# Designing a nanobody against a Sphingobacterium DUF3127 protein

The target is a DUF3127 domain-containing protein from Sphingobacterium.

Target sequence: MATTSFKGIVEKTEISNYGEGEKAGKRQSIVVMVPGWTDSYGEKKGPDEKFQIDQFNDNIEKNPITTSDIGRKIDVEVYLKGREFDRNDGGKGYAVGLNIKSFKLGDRLYDAPEVEEDDLPF

Starting nanobody, numbered sequentially along the chain: QWQLVESGGGLVQAGGSLRLSCTASGFTVSGVPMGWYRQTAGNEREWVAFIIGGDSTRYADSVKGRFTISRDNAKNTVYLQMNSLKPEDTAVYYCAADDWRDLSGDFYWGQGTPVTVSS

Folding the sequences together gives this model.
Amino acid sequence: MATTSFKGIVEKTEISNYGEGEKAGKRQSIVVMVPGWTDSYGEKKGPDEKFQIDQFNDNIEKNPITTSDIGRKIDVEVYLKGREFDRNDGGKGYAVGLNIKSFKLGDRLYDAPEVEEDDLPF
Amino acid sequence: QWQLVESGGGLVQAGGSLRLSCTASGFTVSGVPMGWYRQTAGNEREWVAFIIGGDSTRYADSVKGRFTISRDNAKNTVYLQMNSLKPEDTAVYYCAADDWRDLSGDFYWGQGTPVTVSS
Repeated sequence: MATTSFKGIVEKTEISNYGEGEKAGKRQSIVVMVPGWTDSYGEKKGPDEKFQIDQFNDNIEKNPITTSDIGRKIDVEVYLKGREFDRNDGGKGYAVGLNIKSFKLGDRLYDAPEVEEDDLPF
Repeated sequence: QWQLVESGGGLVQAGGSLRLSCTASGFTVSGVPMGWYRQTAGNEREWVAFIIGGDSTRYADSVKGRFTISRDNAKNTVYLQMNSLKPEDTAVYYCAADDWRDLSGDFYWGQGTPVTVSS
């Protein structure tokens, strides 16, 4: 199974429900921000990038990460989940999802937002 | 060796403004998350504002709308523009820089610049 790792800062996390009945589940989406960089000539070469990574169902509790972790450094390993879809022009499109395999949280770069903004009561 | 030197602190009346400066040496401010913390006697340092990457800024709720962080890459300097100052903003203000790729690295700190806001 294809995997990769990268480092960044936890910017956002949100838990949502999906499906109904027996197919109902939970998805935790985490946005990791990767700061842009400057080359050896002093020229900015890349913008800040934001990546959504996901974990599902029991993995949310098995690998706890919450809104209190916003602002922490993170090193994450993800599964690269490929998806094929039909395009309107009759060709094929391809997308990739980033599903959490494991992560390690580091020290805080800045404090998490107050509980009453985008935070969930959990 | 990474070094940070703050300046611009002082005494100001409530409602007034100050601009703090943090000049870096040993690294380029454009590639490093940088920001400001503040500390009052008997308390831990409190985060105020951070600039991360090119255009990502973050502010503590207590300063949103009043404080603006910015940087001047040509001068290798980060600024904190503080407007509508309140007595509660009285503190020693510290510049901070972090090599975010080191998960367990401590901040690099300046020596601090005191700000007093009189009522």

Every structure and effect described here comes from computational prediction rather than measurement.

## Candidate 1: D99F

D99F exchanges an acidic residue in the binder's CDR3 for an aromatic one. The starting design has no reliable placement on the target, so we cannot say what D99 touches.

Predicted affinity declines from that of the start. The variant cannot be placed either, leaving no contacts to explain the result, and D99 stays.

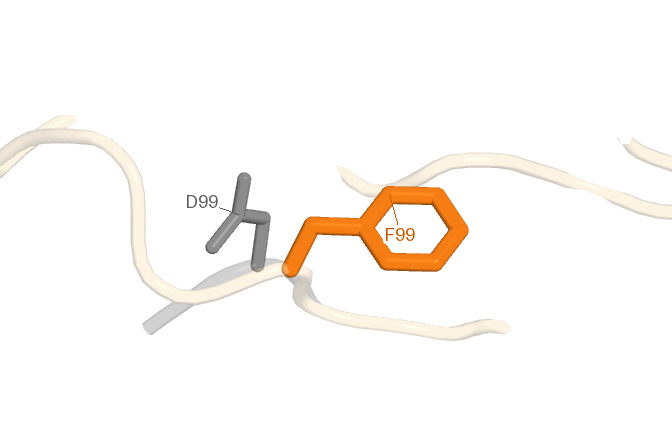
D99F, with the old side chain gray and the new one orange; target residues, blue in close-ups, are too distant to be drawn here. Throughout, dashed lines are the polar contacts of just the one model drawn; the text follows the consensus of the predictions, so the two can differ.

## Candidate 2: L103Q

L103Q puts a polar amide in place of a CDR3 leucine whose partners are likewise unknown.

Compared with the starting design, this replacement produces looser predicted binding. The docking remains uncertain, so a need for hydrophobic surface here is only a guess. L103 stays.

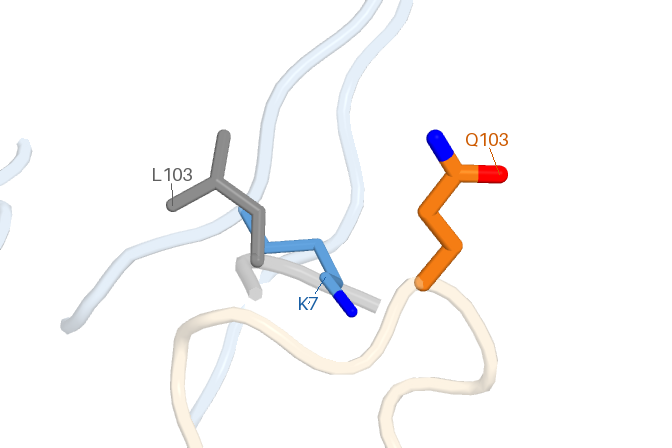
L103Q near target K7, with the old binder superimposed on the new pose.

## Candidate 3: S104D

S104D adds a negative charge at the next CDR3 position, where the serine has no assignable contacts.

The candidate outperforms the start in the prediction and becomes the best design so far. The nanobody now has a defined placement, although D104 only grazes target D107. That contact hardly explains the gain; perhaps the aspartate favors a loop shape that seats its neighbors.

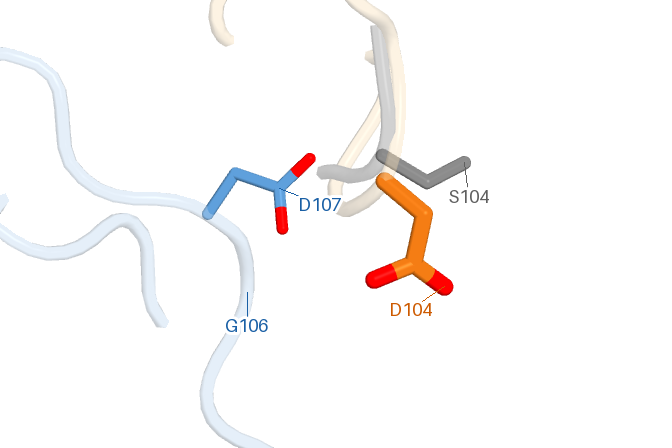
S104D beside target G106 and D107.

## Candidate 4: L103K and D104G

L103K and D104G change adjacent CDR3 residues. Binder L103 lies against the target's strand residues K73, I74, D75, K104, L105 and G106, and shares a main-chain hydrogen bond with target D107, which binder D104 brushes.

This variant is predicted to be a far weaker binder than the best design so far, and it loses its defined placement. Lysine may be unwelcome between the target's lysines, and glycine may loosen the loop, but their effects cannot be separated. Neither is kept.

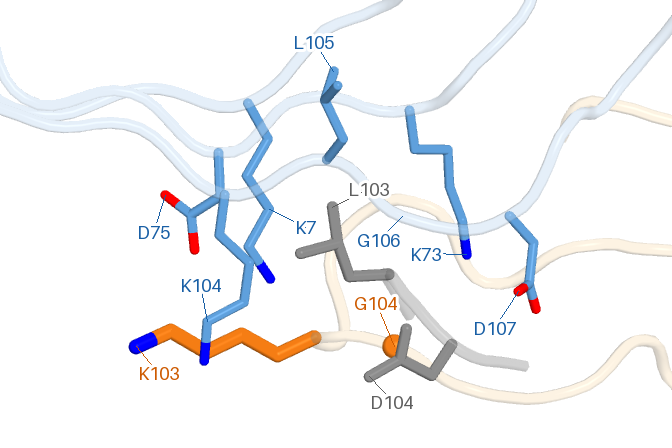
L103K and D104G with target K7, K73, D75 and K104 through D107.

## Candidate 5: I52Q

I52Q alters CDR2, where the isoleucine rests against target M33 and Y110.

Modelled affinity falls steeply from the best design so far. No dependable docking remains, probably because an amide is a poor substitute for hydrocarbon beside a methionine and an aromatic ring. I52 stays.

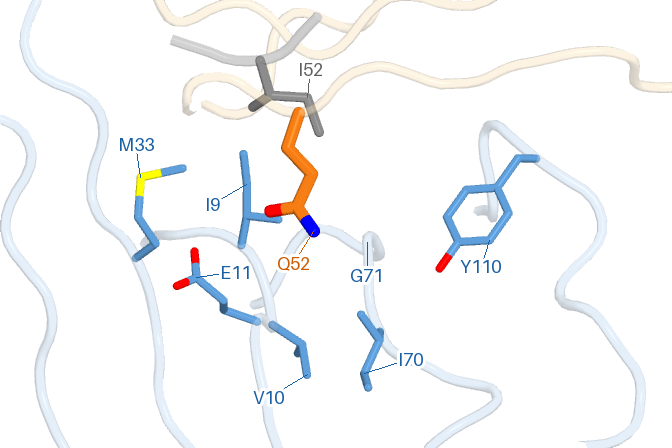
I52Q among target residues including I9, E11, M33 and Y110.

## Candidate 6: L103N

L103N changes only the leucine that spans target K73 to D75 and K104 to G106, leaving binder D104 in place.

Against the best design so far, it produces much looser predicted binding, and the binder's position becomes uncertain. Asparagine is not far from leucine in size, so polarity is the likelier problem. Although this target patch carries charges, its lysine stems and backbone can offer a surface for nonpolar packing. The leucine is retained.

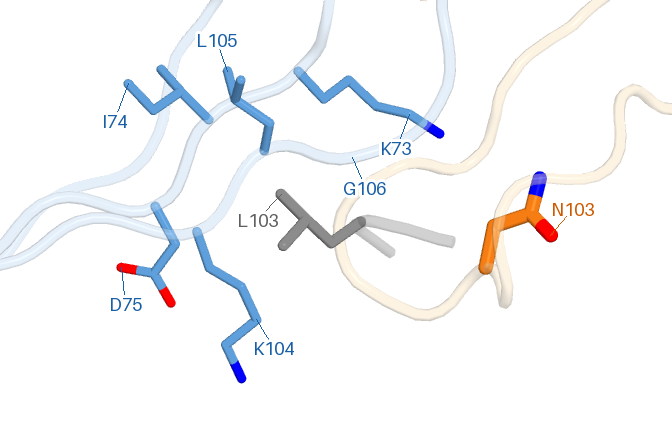
L103N, superimposed on the earlier design's pose, with target K73 to D75 and K104 to G106.

## Candidate 7: L103I

L103I substitutes an isomer for the same leucine, which contacts both target strand segments and bonds through its backbone to target D107.

In predicted binding, the candidate surpasses the best design so far, and L103I is carried forward with S104D. I103 touches the same strand residues, while the hydrogen bond to target D107 disappears. The contacts alone do not account for the gain. Branching at the beta carbon may give a snugger fit or steady an extended backbone.

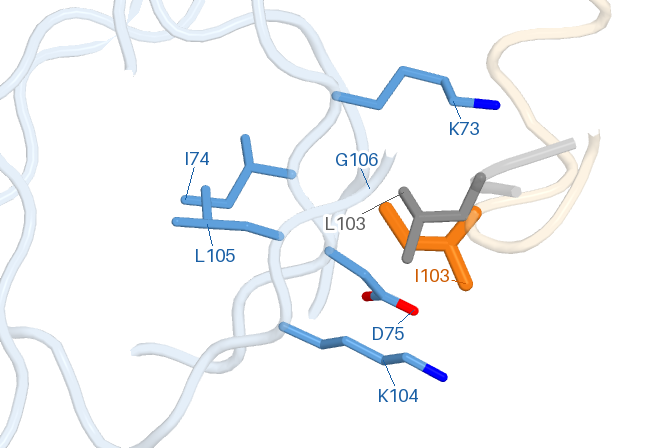
L103I against target K73 to D75 and K104 to G106.

## Candidate 8: I103Q

I103Q puts a flexible polar side chain where isoleucine covers target I74, L105 and their strand neighbors.

The I103Q variant is expected to be a much weaker binder than the best design so far. It has no trustworthy placement, which echoes the asparagine result and suggests that an amide gives up water here without finding compensating partners. I103 stays.

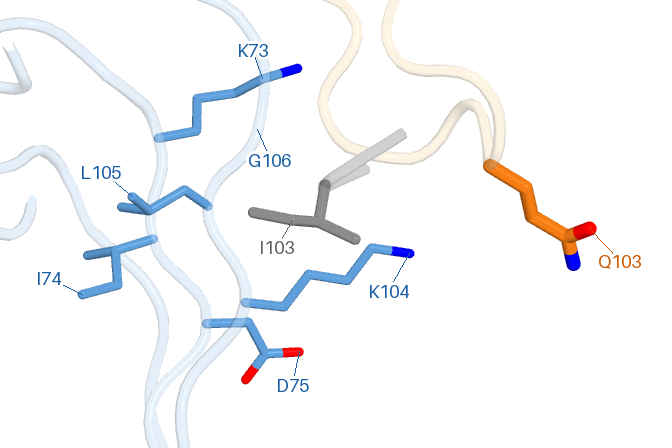
I103Q, overlaid on the earlier design's pose, with target K73 to D75 and K104 to G106.

## Candidate 9: W100M

W100M replaces a CDR3 tryptophan nestled among target K7, G8, I9, V34, P35 and K73.

Computed affinity drops sharply from the best design so far, and the complex is no longer well defined. Methionine is hydrophobic too, but its thin, flexible chain presumably cannot cover the surface that a broad, rigid indole does. W100 stays.

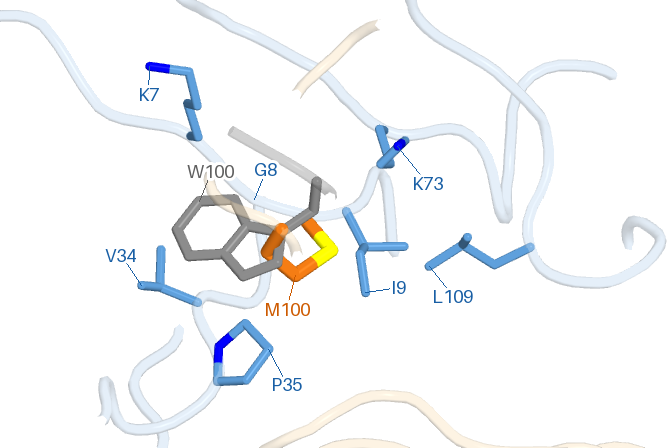
W100M with target K7, G8, I9, V34, P35, K73 and L109.

## Candidate 10: W100Q

W100Q places an amide at the same site, where the indole meets target K7 to I9, V34, P35 and K73.

Relative to the best design so far, the replacement gives far looser modelled binding, again without a settled orientation. Glutamine can donate a hydrogen bond as tryptophan can, but like methionine it lacks the ring. Size and flatness seem to matter, and W100 is retained.

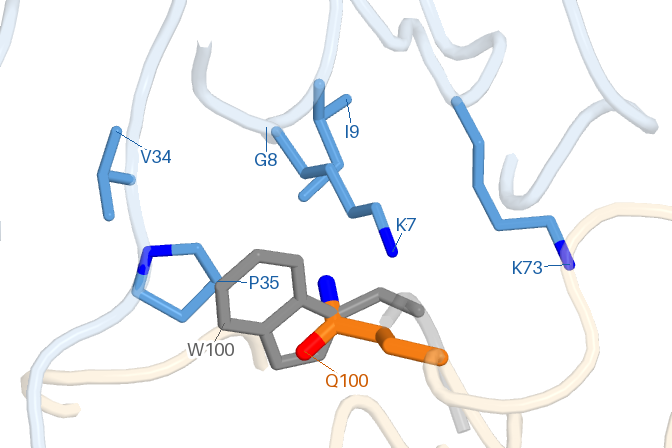
W100Q, superimposed on the earlier design's pose, with target K7 to I9, V34, P35 and K73.

## Candidate 11: G105S

G105S adds a small side chain to a CDR3 glycine whose backbone hydrogen-bonds to target K73.

The candidate roughly matches the best design so far in predicted binding. S105 keeps the backbone bond and adds one from its hydroxyl to the same lysine. The new bond may merely replace one with water, for little net benefit. The replacement is not adopted from this candidate.

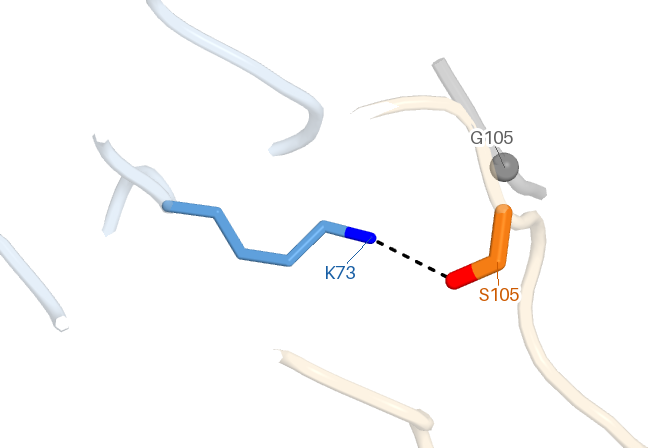
G105S beside target K73.

## Candidate 12: G54T and G105S

Here G54T in CDR2 accompanies G105S. Both glycines make backbone hydrogen bonds, G54 to target D48 and G105 to target K73.

This variant is predicted to be a stronger binder than the best design so far, and both replacements go forward. T54 preserves the backbone bond, adds a side-chain bond to target D48, and fits against the target's loop residues G36, W37 and K44. S105 again bonds to target K73, while binder W100 loses touch with target I9. Since G105S alone made little difference, the threonine probably supplies the gain, though the two could cooperate.

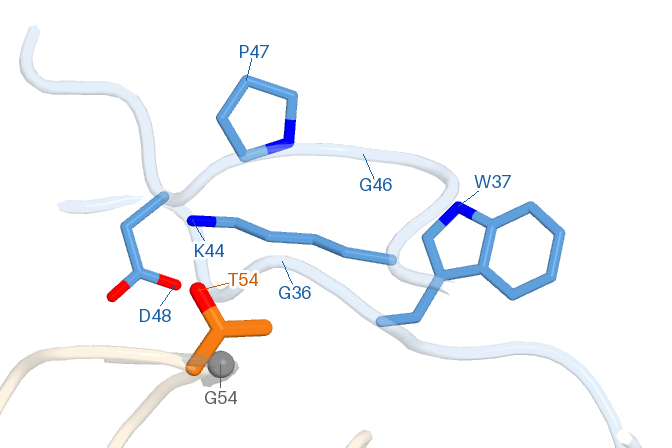
G54T with target G36, W37, K44, G46, P47 and D48.

## Candidate 13: P33A

P33A removes the ring of a CDR1 proline that leans on target L109.

Predicted affinity improves over the best design so far, and P33A is kept. A33 still touches L109, and the differences appear nearby. Binder F50 gains contact with target Y110, binder I52 trades target M33 for P35, and binder S30 loses packing and a hydrogen bond with target T38. The smaller, less constrained residue may let the neighboring CDR2 settle more favorably.

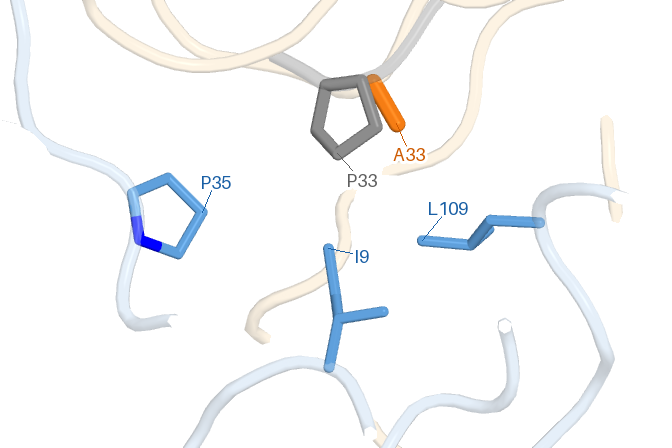
P33A near target I9, P35 and L109.

## Candidate 14: R101K

R101K conserves the positive charge of a CDR3 residue whose backbone hydrogen-bonds to target K7.

Compared with the best design so far, it yields about equivalent computed binding. K101 makes the same bond, as one might expect of a main-chain interaction. R101 stays.

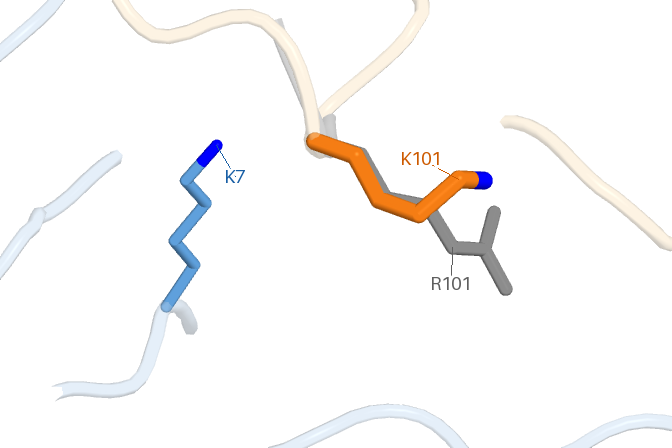
R101K beside target K7.

## Candidate 15: I103Y

I103Y introduces a large aromatic side chain where isoleucine spans target K73 to D75 and K104 to G106.

The candidate underperforms the best design so far in predicted binding. Y103 still reaches target D75, K104 and G106 but no longer K73, I74 or L105, and binder D104 loses a salt bridge it had been making with target K104. The ring seems nonpolar enough to preserve docking but too bulky to sit as isoleucine does. I103 stays.

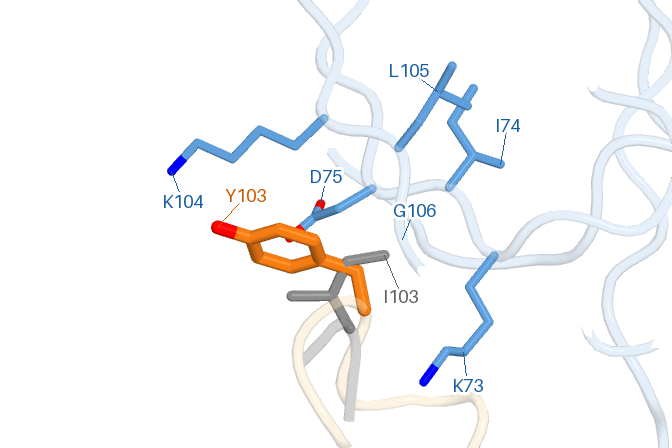
I103Y with target K73 to D75 and K104 to G106.

## The final design and what the target favors

The best design overall is candidate 13, which carries P33A, G54T, L103I, S104D and G105S. It is predicted to bind far better than the start, with a confidently modelled interface.

Final sequence: QWQLVESGGGLVQAGGSLRLSCTASGFTVSGVAMGWYRQTAGNEREWVAFIIGTDSTRYADSVKGRFTISRDNAKNTVYLQMNSLKPEDTAVYYCAADDWRDIDSDFYWGQGTPVTVSS

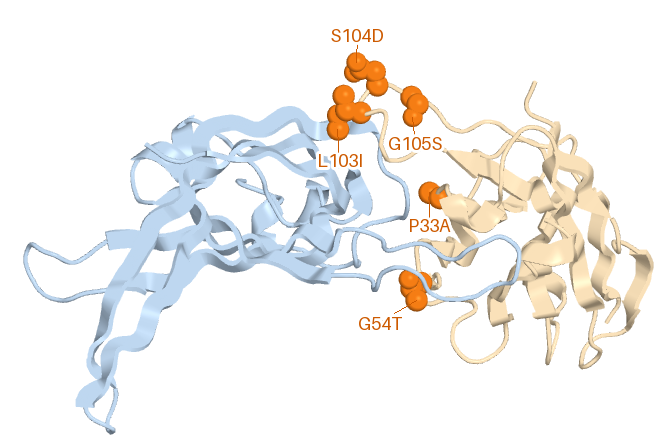
The whole final complex, with the target pale blue, the binder pale orange and side chains that differ from the start as orange spheres.

The predictions favor nonpolar anchors of particular shapes. Binder position 100 does best with tryptophan's broad ring against target K7, G8, P35 and K73. Position 103 suits a branched aliphatic side chain across the target's strands, with isoleucine ahead of leucine. Position 52 favors isoleucine over glutamine and ends up against target I9 and P35. Nearby, binder A33, W47, F50 and F107 cover the target's L109 to D111 loop; of these only position 33 was varied, with alanine preferred to proline.

Around the anchors, the models favor short polar side chains. Binder D104 pairs with target K104, and binder T54 lies against target T38 and K44 while its backbone bonds to D48. Salt bridges from binder D55, R58 and D98 to target K44, E11 and K73, respectively, are present but untested. Glycine or serine serves at binder position 105, and arginine or lysine at 101.

The predictions argue against amides at binder positions 52, 100 and 103, against a slender chain in place of W100, and against the bulk of tyrosine at 103. Even where the target is lined with charged residues, they can favor a well-fitting hydrocarbon over a polar partner.